The target is an MmcQ/YjbR family DNA-binding protein from an unclassified Phenylobacterium.

Target sequence: MTEAEFRALCLSFPDAVEGFNMGSTYFKANGKDLARLLGGGRAYFTGVPVEEVEMLVEAEPGTYWADNHYKNARCVVAQLEPLSAEVARGFLERRFRQVAKKAVLKAWEG

Starting minibinder sequence: MSNRERVRILKIIKRILRFLIRMTARRIRELEAIAGPGDDDLNQEIEDLYDALANLYAASDYASQLIREYRARDARGDPVPQ

Here is the predicted structure of the unmutated complex.
């Protein structure tokens, strides 16, 4: 997917906001990170279980990257070009469930 | 402020970030040791701490990038950006 498509997908979530700090574009919900656009066609996903980060990097090293710091913080970097919108949505929906207020999540699911 | 002075300040910031990273990681381990699947308030605090930890690592990496940039400018004699 393109950076523009990824941006639109991130902003489609309830209360999602875009900003810029630390040299990259962030997308937040409820004051917490959903994802980042790192530039160079890369995205950063958070809230990914450590075991899943390990499996993703091992299975698709051309798509996913993490060092020990990112892995231990439950984070993975992904190349956007080979990444489908369905896979990206999966990462974002899981993170949104982790950070959204209960009332917002209930309405969103409902 | 000179390129070298900017590097010195950034190194101090990184030292503070490393301390905060260690404290945050320790707190996560403490809460995970006592939290169960139904402990919504504890599990929310753990999620907030992981978010903070990820941001602390990102800040530390960005500080490292800026240090490399300012060191390169100093070695070339380039002026500090205004």
């Amino acid at each position: 997917m393109t950076e523009a498509e990824f941006r639109a997908l991130c902003l489609s979530f309830p209360d999602a906001v875009e900003g810029f700090n630390m040299g990259s574009t962030y997308f937040k919900a409820n004051g917490k990170d959903l994802a980042r656009l790192l530039g160079g066609g890369r995205a950063y996903f958070t809230g990914v279980p450590v075991e899943e980060v390990e499996m993703l990097v091992e299975a698709e090293p051309g798509t996913y990257w993490a060092d020990n710091h990112y892995k231990n913080a439950r984070c993975v970097v992904a190349q956007l070009e080979p990444l489908s919108a369905e896979v990206a949505r999966g990462f974002l929906e899981r993170r949104f469930r982790q950070v959204a207020k209960k009332a917002v999540l209930k309405a969103w699911e409902g | 402020m000179s390129n070298r002075e900017r590097v010195r300040i950034l190194k101090i910031i990184k030292r503070i970030l490393r301390f905060l990273i260690r404290m945050t990681a320790r707190r996560i381990r403490e809460l995970e040791a006592i939290a169960g699947p139904g402990d919504d308030d504890l599990n929310q605090e753990i999620e907030d701490l992981y978010d903070a930890l990820a941001n602390l690592y990102a800040a530390s990496d960005y500080a490292s990038q800026l240090i490399r940039e300012y060191r390169a400018r100093d070695a070339r004699g380039d002026p500090v950006p205004q």

All structures and outcomes here are computed predictions, not laboratory measurements.

## Round 1

What's the binding verdict on E to H at binder position 47?

Prediction: Unfavorable, with much weaker binding. In the starting design, which remains the parent, E47 on helix 2 forms salt bridges with target R74 and R95. With histidine, the binder cannot be placed reliably, so lost charge pairing is only a possible cause.

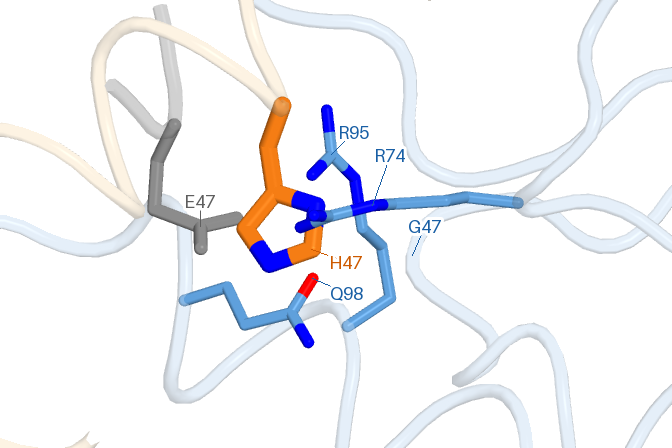
E to H at position 47, with the old side chain gray, the new one orange, and target G47, R74, R95 and Q98 blue. These views use one predicted model apiece and draw its polar contacts as dashes; only those that persist from model to model count as bonds in the text.

## Round 2

Is D to E at position 40 expected to keep, gain or lose binding?

Prediction: Likely to keep it. Either acid at this helix 2 position pairs with target K102, so the extra length seems to add little. The parent keeps D40.

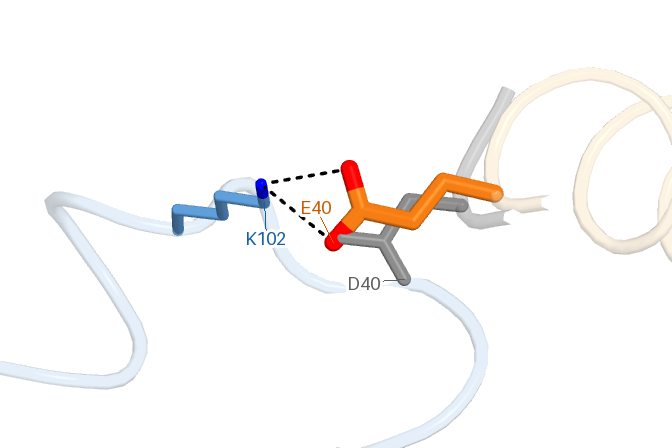
D to E at position 40, beside target K102.

## Round 3

Would A to I at position 58 be a gain or a loss for binding?

Prediction: A gain. Alanine on helix 2 rests against target M22, while isoleucine also reaches R36 and Y44, and binder N55 gains contact with M22. The larger hydrophobic side chain probably fills unused space. This variant becomes the parent.

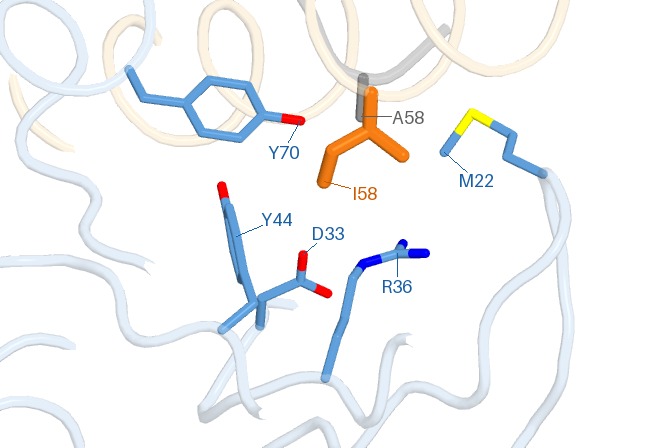
A to I at position 58, with target M22, D33, R36, Y44 and Y70.

## Round 4

What does A to F at position 54 do to binding?

Prediction: Nothing notable; binding holds steady. Alanine on helix 2 only grazes the target, whereas phenylalanine presses against its D33, R36, Y44, T46, Y70 and C75. Binder I58 gains target Y70, but binder N55 loses its M22 contact and its hydrogen bond to D33. These changes may cancel, and A54 stays.

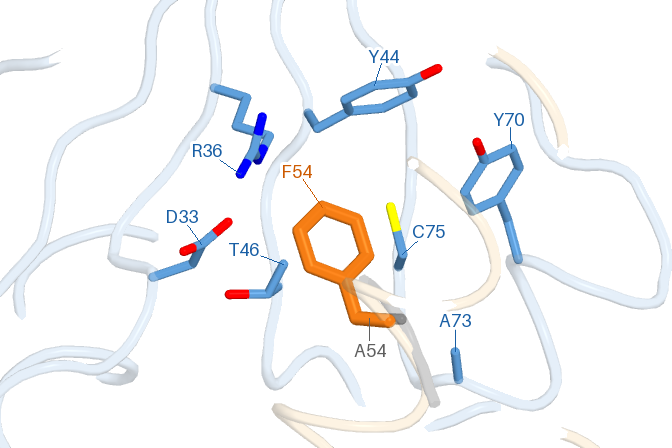
A to F at position 54, among target D33, R36, Y44, T46, Y70, A73 and C75.

## Round 5

Is binding worse or better with N to L at position 55?

Prediction: Better. Asparagine on helix 2 touches target M22 and hydrogen-bonds to D33 and R36, all of which leucine merely brushes. Binder D51 trades its packing against target K32 and its bond to the D33 backbone for a salt bridge with K32, while binder E47 loses target R95. These contacts do not readily explain the gain. L55 joins the parent.

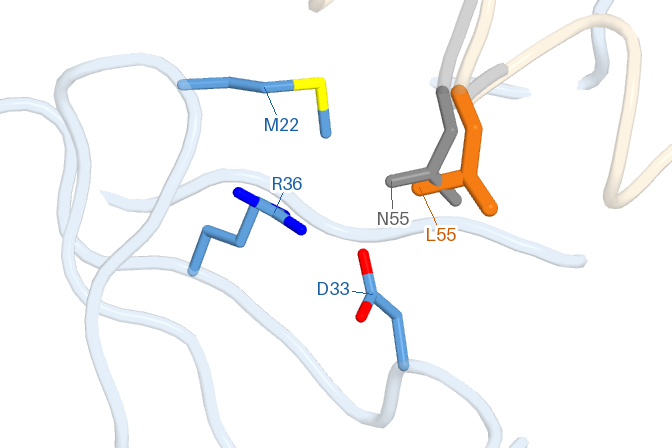
N to L at position 55, near target M22, D33 and R36.

## Round 6

Were the binder to carry L to Q at position 55, how would it fare?

Prediction: Likely on par with the parent. Glutamine restores the hydrogen bonds to target D33 and R36, but they may only repay the cost of taking polar groups out of water. L55 stays.

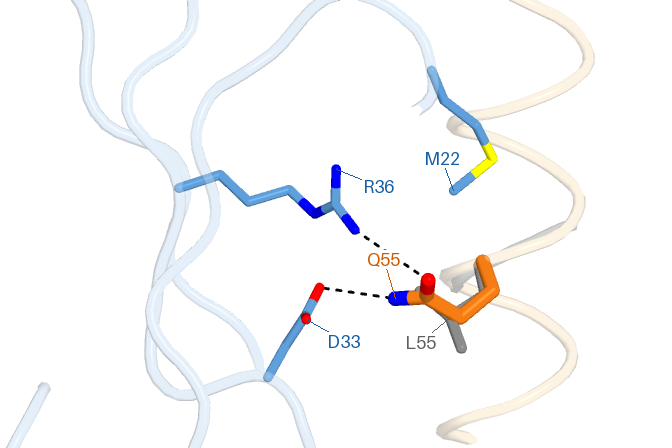
L to Q at position 55, near target M22, D33 and R36.

## Round 7

What's the verdict on A to K at position 25?

Prediction: Indifferent, with no real change in binding. Neither side chain makes lasting contact with the target from this spot on helix 1, and the mutation is dropped.

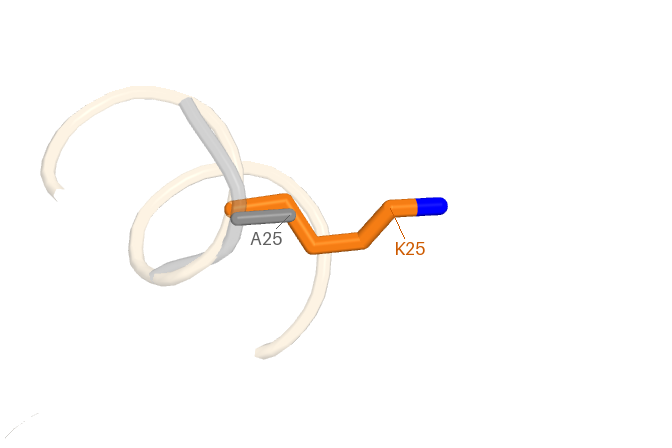
A to K at position 25, with no target residue near enough to draw.

## Round 8

Should we expect E to D at position 47 to keep, gain or lose binding?

Prediction: Likely to keep it. The shorter acid still reaches target R74, and a new contact between binder Y50 and target N72 brings no evident benefit. The parent keeps E47.

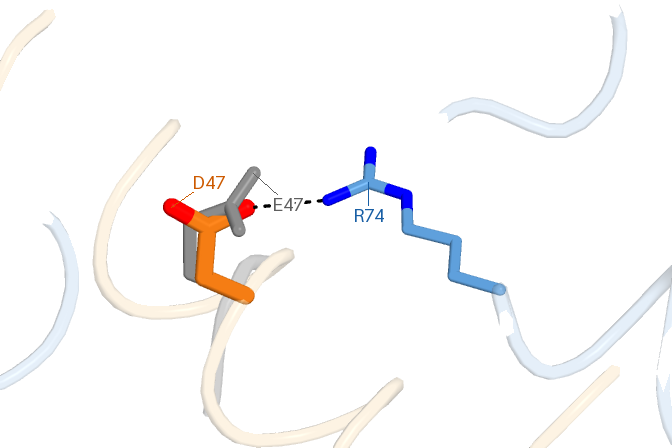
E to D at position 47, beside target R74.

## Round 9

Would Y to N at position 62 be a gain or a loss?

Prediction: A large loss of binding. The tyrosine on helix 2 lies against target M22 and G23, in a loop. Asparagine leaves no dependable model of the complex, plausibly because a small polar group cannot replace the ring's broad surface. Y62 stays.

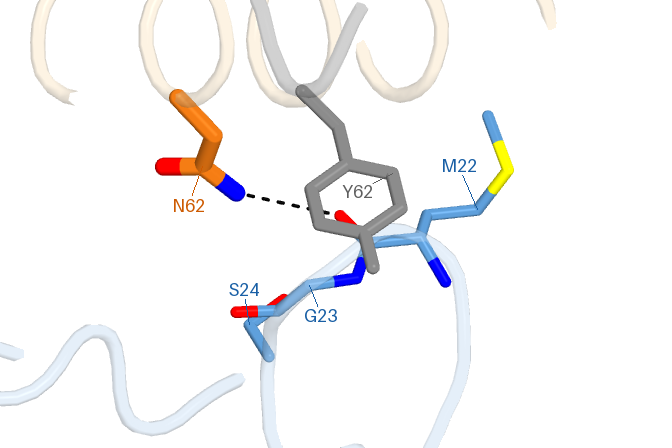
Y to N at position 62, with target M22, G23 and S24.

## Round 10

What does E to Q at position 47 do to binding?

Prediction: Binding holds steady. The salt bridge to target R74 goes, but glutamine leans on target Q98 and hydrogen-bonds to its backbone. Binder E32 now pairs with R74, which may compensate. The parent is unchanged.

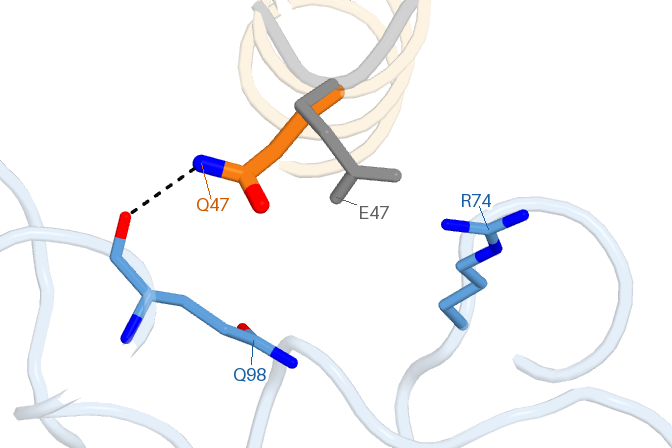
E to Q at position 47, with target R74 and Q98.

## Round 11

Is binding worse or better with Y to F at position 62?

Prediction: Neither. Phenylalanine covers target M22 and G23 as tyrosine does. Taken with the asparagine result, this suggests that the ring matters and the hydroxyl is dispensable. The parent keeps Y62.

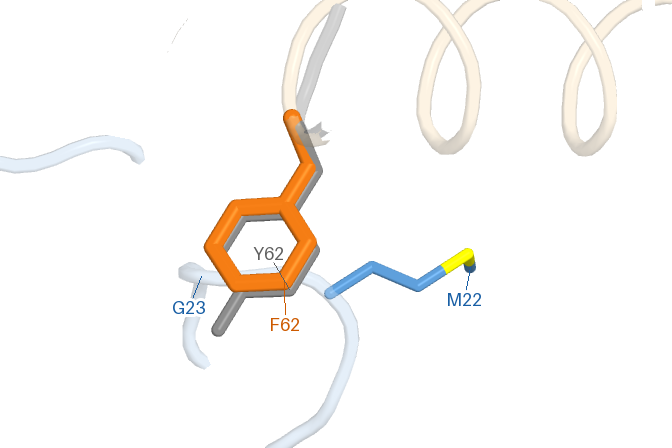
Y to F at position 62, beside target M22 and G23.

## Round 12

Were the binder to carry D to N at position 51, how would it fare?

Prediction: Likely worse than the parent. Aspartate on helix 2 forms salt bridges with target K32 and R95. Asparagine still touches K32 and hydrogen-bonds to R95, but is neutral. Since the two are similar in size, the missing charge is the likely cause. D51 stays.

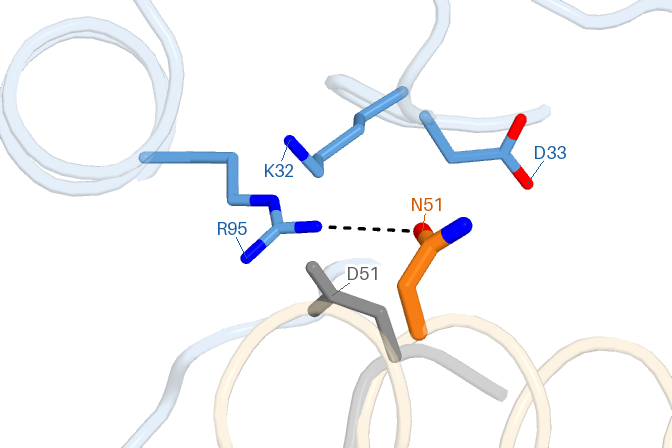
D to N at position 51, with target K32, D33 and R95.

## Round 13

What's the binding verdict on Y to T at position 57?

Prediction: Favorable, with stronger binding. Tyrosine on helix 2 meets target H69, Y70 and A73; threonine keeps H69 and Y70 but gives up A73. A compact side chain may sit more easily against this target helix, though the contacts alone do not explain the gain. T57 joins the parent.

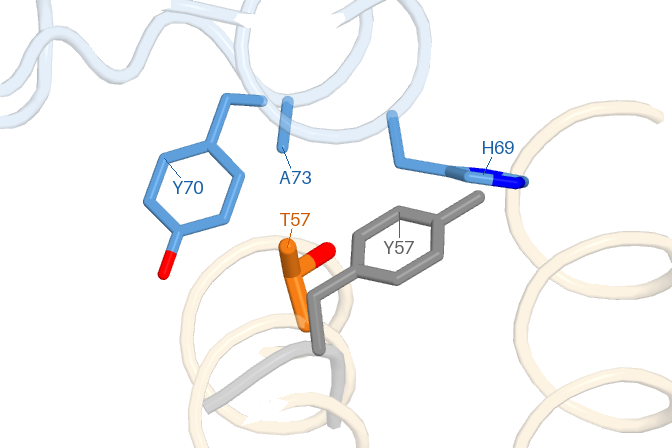
Y to T at position 57, with target H69, Y70 and A73.

## Round 14

Is A to R at position 54 expected to keep, gain or lose binding?

Prediction: Likely to lose a great deal. Where alanine makes only glancing contact, arginine hydrogen-bonds to target T46 and the A73 backbone and touches C75, but brings positive charge near R95. Target R74 also exchanges binder E47 for binder E32 and Y50. Since bulky phenylalanine is tolerated in an earlier parent, repulsion is a likelier cause than size. A54 stays.

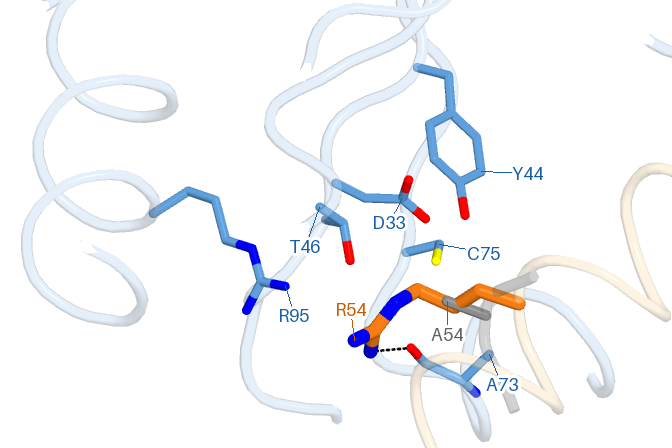
A to R at position 54, among target D33, Y44, T46, A73, C75 and R95.

## Round 15

With T57 now in the parent, would E to D at position 47 be a gain or a loss?

Prediction: Neither one. As in round 8, both acids pair with target R74, and the mutation is not carried forward.

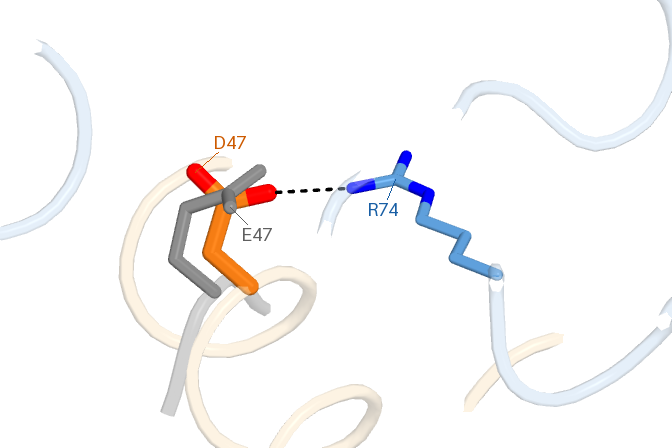
E to D at position 47, beside target R74.

## Round 16

What does R to F at position 18 do to binding?

Prediction: Nothing notable. Arginine on helix 1 hydrogen-bonds to target H69, while phenylalanine rests against it, apparently an even trade. R18 stays.

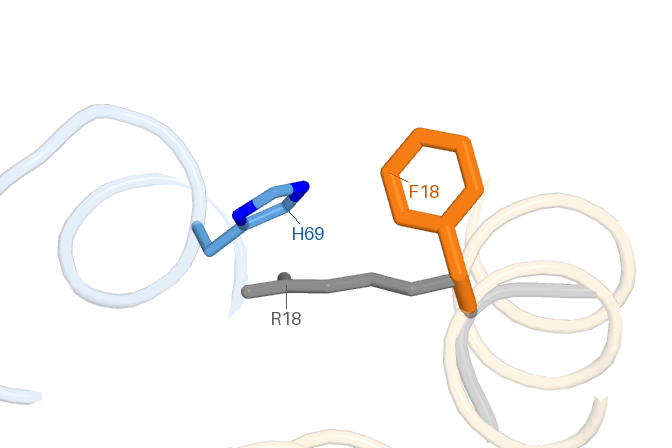
R to F at position 18, beside target H69.

## Round 17

Is binding worse or better with L to Q at position 55 in the current parent?

Prediction: Neither; it is about the same. Glutamine hydrogen-bonds to target D33, this time without R36, and again offers no advantage over leucine's light contact. L55 stays.

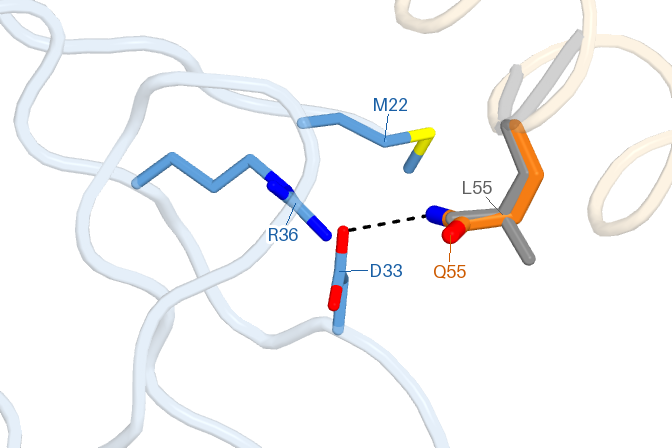
L to Q at position 55, near target M22, D33 and R36.

## What the target wants

The best design overall: MSNRERVRILKIIKRILRFLIRMTARRIRELEAIAGPGDDDLNQEIEDLYDALALLTIASDYASQLIREYRARDARGDPVPQ

It carries A to I at position 58, N to L at position 55 and Y to T at position 57. Its interface is modelled with confidence, and it is predicted to bind far better than the starting design.

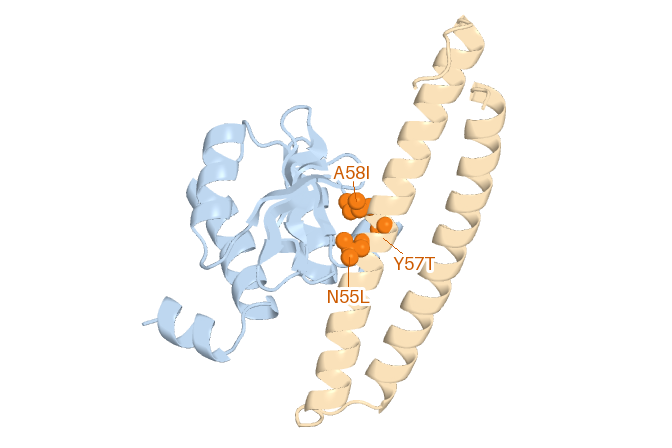
The final complex, with the target pale blue, the binder pale orange and the mutated side chains as orange spheres.

The predictions favor a binder whose helix 2 presents an acidic stretch followed by a packing surface. Position 51 prefers a negative charge to meet target K32 and R95, with binder D48 also pairing with K32. Position 47, near target R74, accepts E, D or Q in the later parents.

Farther along, they favor a hydrophobic side chain such as isoleucine at 58, against target M22, R36, Y44 and Y70, and an aromatic ring at 62, over target M22 and G23. Threonine is preferred to tyrosine at 57, and leucine or glutamine suits 55. Binder Y50, L53 and D61 contact target R74, A73 and Y70 respectively, but their preferences are untested.

The predictions argue against histidine at 47, removing the charge at 51, placing arginine at 54 near target R95, and replacing the ring at 62 with a small polar side chain.